User: A tryptophan sits in a loop at the binding site of this target, an aldehyde-activating protein from Alphaproteobacteria. How does a 63-residue minibinder meet it?

Target sequence: MTRKAHCCCGACSIEVEGDPVLNAVCHCGNCKRRTGSAFGWSAYFADERVTARAGDFGLYEITGANPQQRWFCAACGTTLLWKADAWPARTGVAGGCFTEIPLPEPTATVSNNGRCAWLGLPGDWRTAL

Starting binder: NMKKVAEEFSPTALRLIRARVPGGEKLSDEELVEKYAEMQLGPSPDPEEDAKIVLAQVPQEYQ

Predicted starting complex, target first:
Amino acid sequence: MTRKAHCCCGACSIEVEGDPVLNAVCHCGNCKRRTGSAFGWSAYFADERVTARAGDFGLYEITGANPQQRWFCAACGTTLLWKADAWPARTGVAGGCFTEIPLPEPTATVSNNGRCAWLGLPGDWRTAL
Amino acid sequence: NMKKVAEEFSPTALRLIRARVPGGEKLSDEELVEKYAEMQLGPSPDPEEDAKIVLAQVPQEYQ
Repeated sequence: MTRKAHCCCGACSIEVEGDPVLNAVCHCGNCKRRTGSAFGWSAYFADERVTARAGDFGLYEITGANPQQRWFCAACGTTLLWKADAWPARTGVAGGCFTEIPLPEPTATVSNNGRCAWLGLPGDWRTAL
Repeated sequence: NMKKVAEEFSPTALRLIRARVPGGEKLSDEELVEKYAEMQLGPSPDPEEDAKIVLAQVPQEYQ
């Protein structure tokens, strides 16, 4: 199944084939700051499953102990995808940007020490602190 | 089997996790990954799946 994630303005997009190898909600401070929301939806695909990338992206490089690269739409600022040295054979994609053919429900929630106290999530998701 | 999953952890991921596990410098990569997953998720009937979940957590952290 081919799915497309796109930015707010539609100028940037990512196409993927199949389901993510991991489909998770993350409550860490970085995911909250990246999205301006209570959590981030991080869908990880094998690199070979990312079948197209279109539009003008800006790059935000995170250096230091946990190097990462984030690509965001140069026009509207939406972060669509990222790579991290910690998991080099995988591409992270913003799960909420799949609005036409949505992803399946997440199966895990991570960094729950950062979870907002008012947020409830399904109890059958695998839960990491 | 856990050895195969531990091989998916890059040297960067292993270094970051080793710093967070008490006594981590004394553990093999396989022991390290298993212990870290148990610390984060608790005991598991599927430790290989749990290791993948914690591996995804590592790229989200920013320092």

Reply: Binder L55 and A56, in helix 4, rest against that tryptophan, target W87. On either side, binder E8 and D50 form salt bridges with target R90 and R126. All structures and outcomes here are computed, and only experiments could confirm them.

User: What does K52R/Q60R do? In helix 4, K52 grazes target L22 and W87, while Q60 contacts target C26 and C31 and hydrogen-bonds to S42 and Y44.

Reply: Predicted affinity is essentially unchanged, so the starting design remains the current lead. R52 lies against W87, and R60 against C26 and C28. These contacts may offset the lost hydrogen bonds.

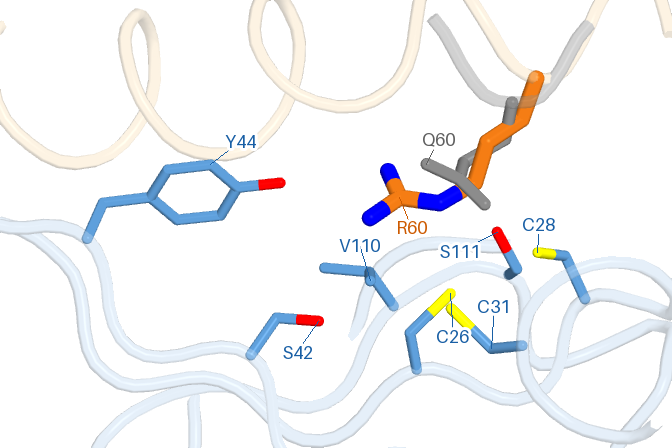
Q60R near target C26, C28, S42 and Y44, with the old side chain gray, the new one orange and target residues blue. In every panel, a dashed line is a polar contact in that particular model; a bond that most other predictions lack is treated as absent in the text.

User: And E49F? Binder E49, in helix 4, only brushes target L22.

Reply: The predicted effect is negative. The variant has no reliable pose, so contacts cannot explain why.

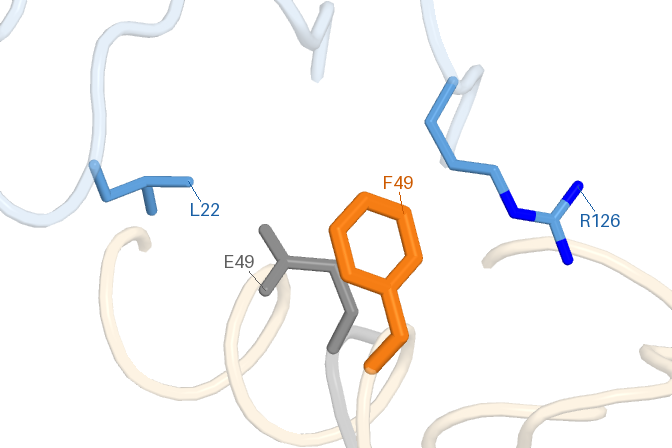
E49F overlaid on the earlier pose, beside target L22 and R126.

User: What about Q60N/Y62K? Q60 has its original contacts, and Y62, in the binder's tail, touches target N30 and I62, with a backbone hydrogen bond to N30.

Reply: This pair is expected to enhance affinity greatly and becomes the current lead. N60 hydrogen-bonds to the backbone of target T63, A65 and N66, while K62 skims A65. A short amide may suit that loop, but the two replacements share the credit.

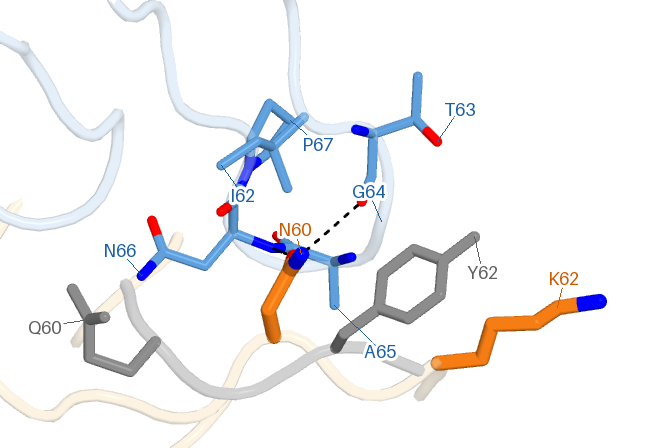
Q60N/Y62K beside the target stretch from I62 to P67.

User: Binder F9, in the loop after helix 1, scarcely reaches target A86. How does F9L fare?

Reply: The modelled interaction gets much weaker, with no dependable pose. The ring might support the binder's own fold, though the contacts leave that open.

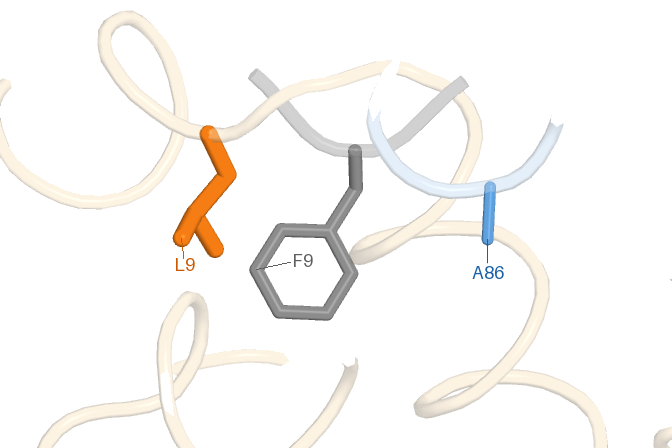
F9L overlaid on the earlier pose, near target A86.

User: What happens with I53V? In helix 4, I53 leans on target A108 and R126.

Reply: The modelled interface deteriorates sharply. V53 makes only glancing contact with target L22, A108, V110 and A128, and binder A56 loses W87. Valine, one carbon smaller, probably underfills the space.

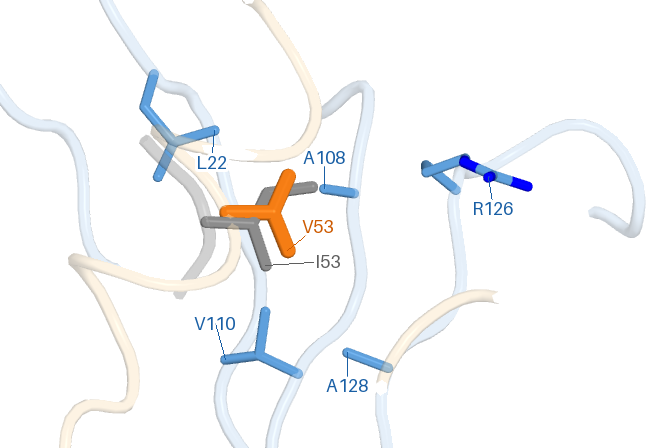
I53V among target L22, A108, V110, R126 and A128.

User: And E49F on the current lead, where E49 hydrogen-bonds to target T107?

Reply: Here it is predicted to be advantageous and is carried forward. The ring settles against target L22, T107 and the long side chain of R126. Since the same replacement fares worse in the starting design, its value seems to depend on the pose that comes with Q60N/Y62K.

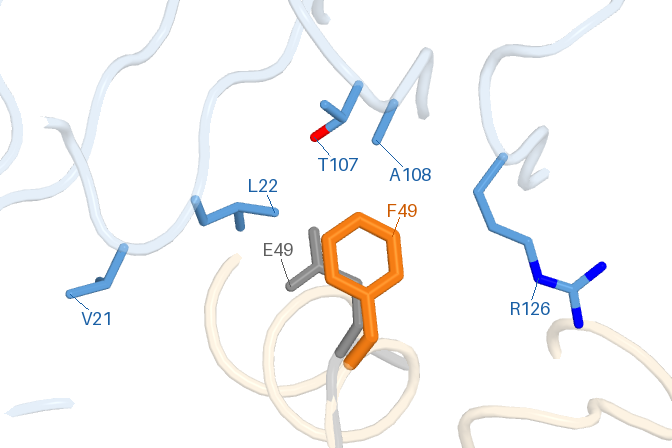
E49F with target L22, T107 and R126.

User: Binder T12, in helix 2, lightly touches target A65 and N66. What does T12V do?

Reply: It is expected to reduce affinity greatly, and no convincing pose emerges. Valine has nearly threonine's shape, so the hydroxyl may matter, although no target contact shows how.

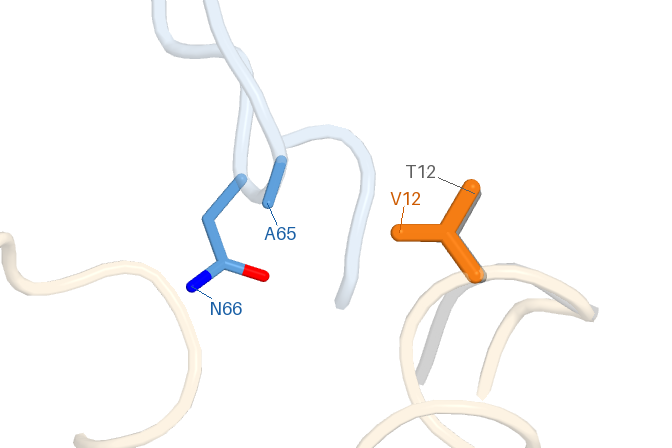
T12V near target A65 and N66.

User: What about F49M, replacing the ring that lies on target L22, T107 and R126?

Reply: It is predicted to be tolerated, with no real gain, so F49 stays. M49 keeps only R126, while binder L55 picks up target A86. A flexible nonpolar side chain apparently serves about as well here.

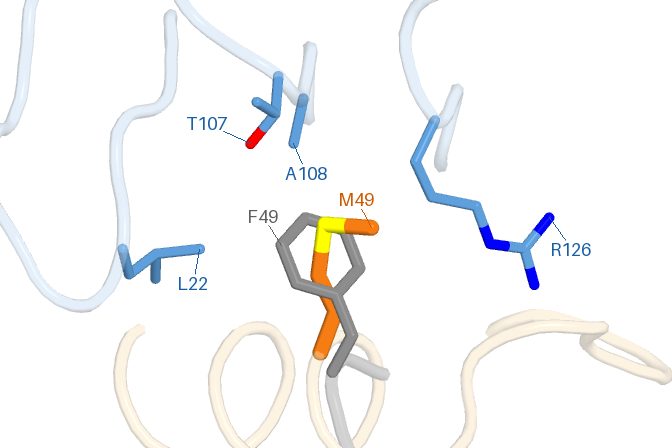
F49M with target L22, T107, A108 and R126.

User: How does P43D/N60Q go? P43, in the loop before helix 4, grazes target R126, and N60 bonds to the backbone of target T63, A65 and N66.

Reply: The predicted effect is strongly negative, and the pose is uncertain. Losing proline could loosen the binder's loop, or glutamine could be too long for asparagine's bonds; this variant cannot separate the two.

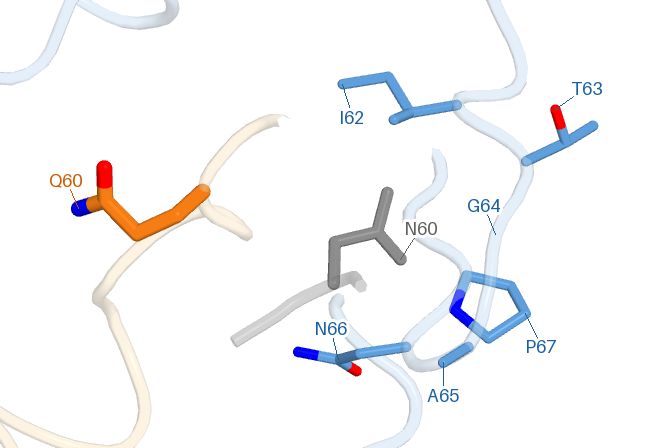
N60Q overlaid on the earlier pose, beside target I62 to P67.

User: And F49D/N60V? F49 covers target L22, T107 and R126, and N60 holds that same target loop.

Reply: The modelled interaction becomes far weaker, without a trustworthy pose. Aspartate puts a charge beside a leucine, and valine's side chain cannot hydrogen-bond. Either could be responsible.

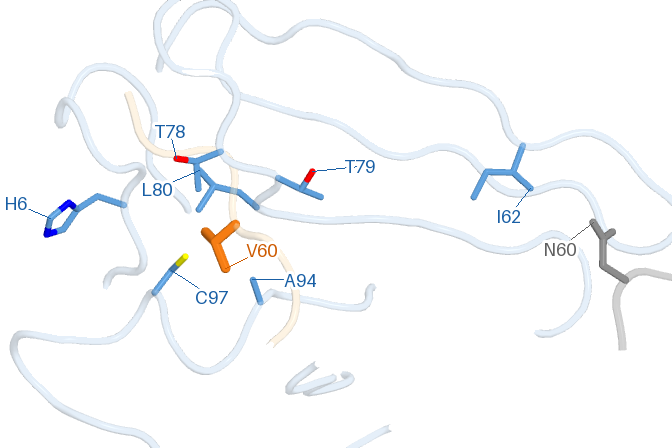
N60V overlaid on the earlier pose, with target residues including I62, T79 and L80.

User: What does R15H/P59F do? R15, in helix 2, has no consistent target partner, and P59, in helix 4, just brushes target N66.

Reply: The pair is predicted to be damaging. H15 finds no steady partner either, while F59 contacts target Y44, W82, K83, A84 and W87. The pose moves, and binder E8 loses its bonds to W87 and R90. The ring may gain its place at the expense of those bonds, though R15H could contribute.

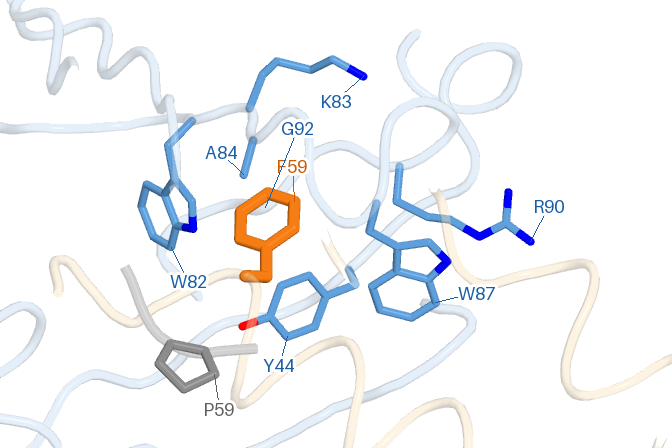
P59F among target Y44, W82, K83, A84 and W87.

User: What about I53M, where the isoleucine sits on target A108 and R126?

Reply: A large drop in affinity is expected, and no pose is well defined. Taken with I53V, this suggests that both isoleucine's size and its branching matter.

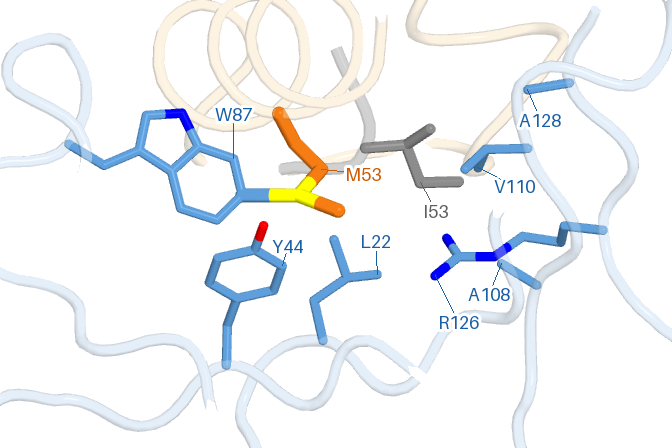
I53M with target residues including L22, A108, V110 and R126.

User: And N60T by itself? N60 is bonded to the backbone of target T63, A65 and N66.

Reply: The modelled interface deteriorates badly. T60 retains only the bond between its backbone and that of A65. Threonine is polar too, but probably lacks the amide's reach and geometry.

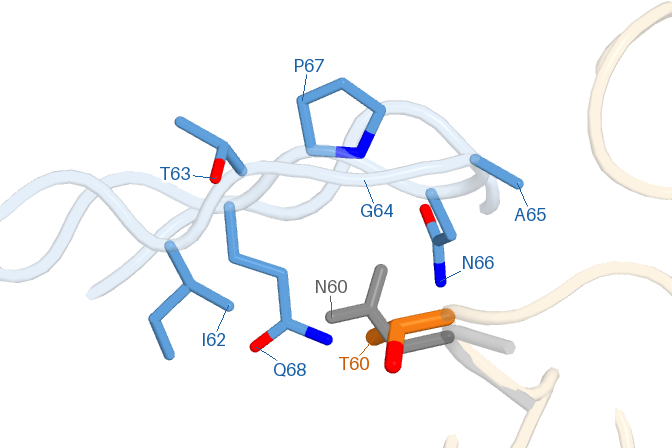
N60T beside target I62 to Q68.

User: How does E8Q/K62Y fare? E8, in helix 1, hydrogen-bonds to target W87 and pairs with R90, while K62 skims target A65.

Reply: It is predicted to be very damaging, with no credible pose. Neutral glutamine cannot form the salt bridge, a plausible cause, but the restored tyrosine may also count.

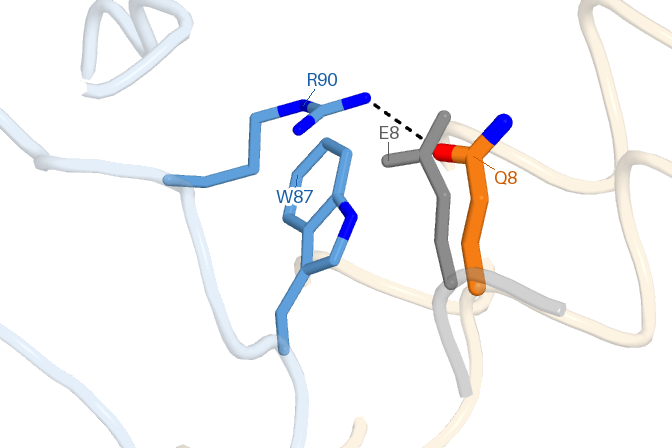
E8Q with target W87 and R90.

User: Binder V58, in helix 4, contacts target A86, and its backbone bonds to N66. What happens with V58Y?

Reply: The modelled interaction gets much weaker, and the binder's placement is unclear. Tyrosine may be too bulky to fit between those target loops.

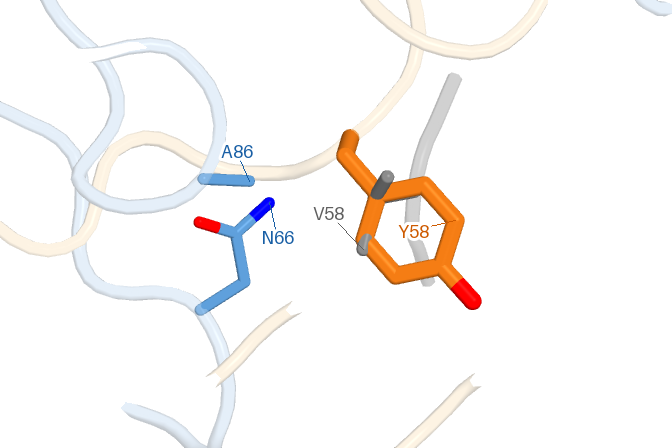
V58Y overlaid on the earlier pose, near target N66 and A86.

User: And P59A, given that P59 hardly touches target N66?

Reply: The modelled interface improves greatly, making this the current lead. A59 nestles against target Y44, and its backbone bonds to Q68. Binder T12 now meets target D85 and A86, and the backbone of binder Q40 bonds to L129. Alanine favors helices and may let this one seat closely without phenylalanine's bulk.

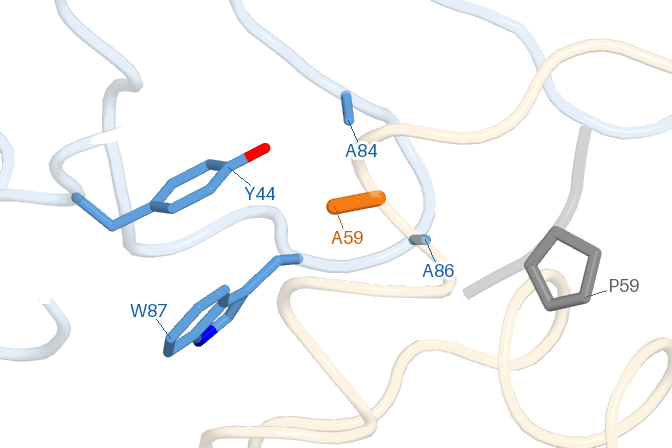
P59A with target Y44, A84, A86 and W87.

User: What about Q40I/Q57F? Q40, in helix 3, has that backbone bond to target L129, and Q57, in helix 4, rests on target V110.

Reply: The predicted effect is heavily negative. I40 keeps the bond and adds target A128, and F57 reaches V110, S111 and L129. However, binder L41 loses T127 and A56 loses L22. The new nonpolar contacts may disturb neighboring packing, though neither replacement is isolated.

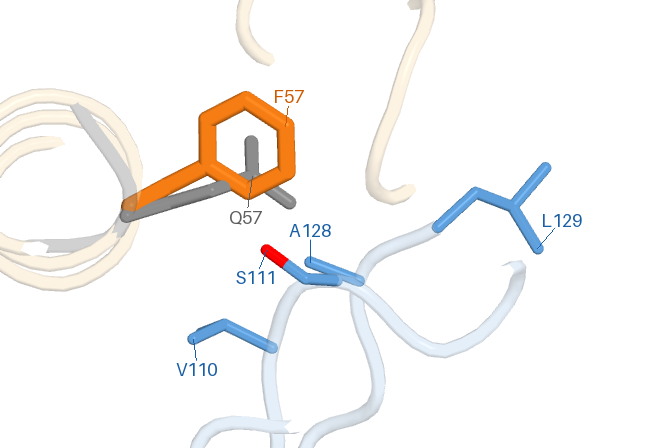
Q57F with target V110, S111, A128 and L129.

User: And E8Y/T12F? E8 bonds to target W87 and R90, and T12 lies against target D85 and A86.

Reply: Together they are expected to reduce affinity. F12 spreads over target N66, P67, D85 and A86, but Y8 has no lasting partner, and binder S10 loses its hydrogen bonds to D85 and A86. The extra packing probably cannot repay those polar losses.

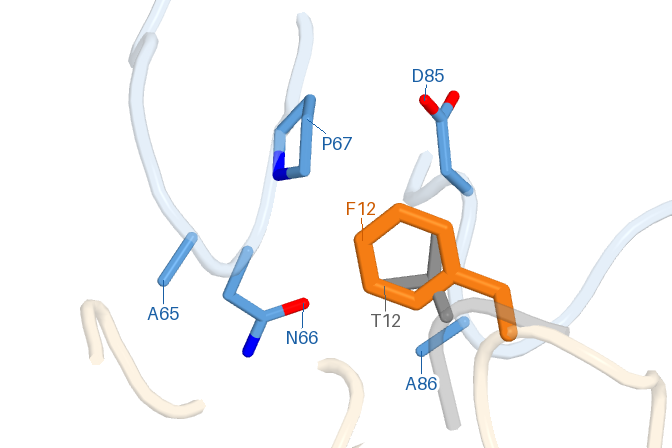
T12F with target A65, N66, P67, D85 and A86.

User: Which design comes out best overall?

Reply: The one carrying E49F/P59A/Q60N/Y62K, predicted to bind far more strongly than the starting design: NMKKVAEEFSPTALRLIRARVPGGEKLSDEELVEKYAEMQLGPSPDPEFDAKIVLAQVANEKQ

Its modelled interface is confident. Here N60 occupies the original Q60 site, against target C26 and C31 with hydrogen bonds to S42 and Y44, so its partners depend on the surrounding design.

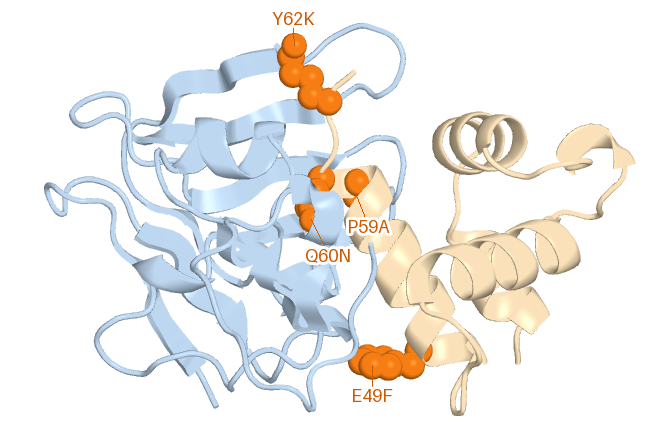
The final complex, with the target pale blue, the binder pale orange and the changed side chains as orange spheres.

User: So what does this target want from a binder?

Reply: The predictions favor a closely fitted helix 4, with isoleucine at 53 against target A108 and R126, L55 and A56 against W87, compact valine at 58, and alanine at 59 against Y44. They favor asparagine at 60, alongside lysine at 62, and once those are present, phenylalanine or methionine at 49.

Around that helix, the modelled interface keeps acidic side chains at binder 8 and 50 for target R90 and R126, and S10 for the backbone of D85 and A86. Binder F9 and T12 also look worth preserving.

The predictions discourage valine or methionine at 53, threonine at 60 and tyrosine at 58. Variants that remove the charge at 8 or add rings at 12, 57 or 59 also fare worse, though each carries a second replacement. Extra nonpolar contact appears useful only when the surrounding packing and polar bonds largely survive.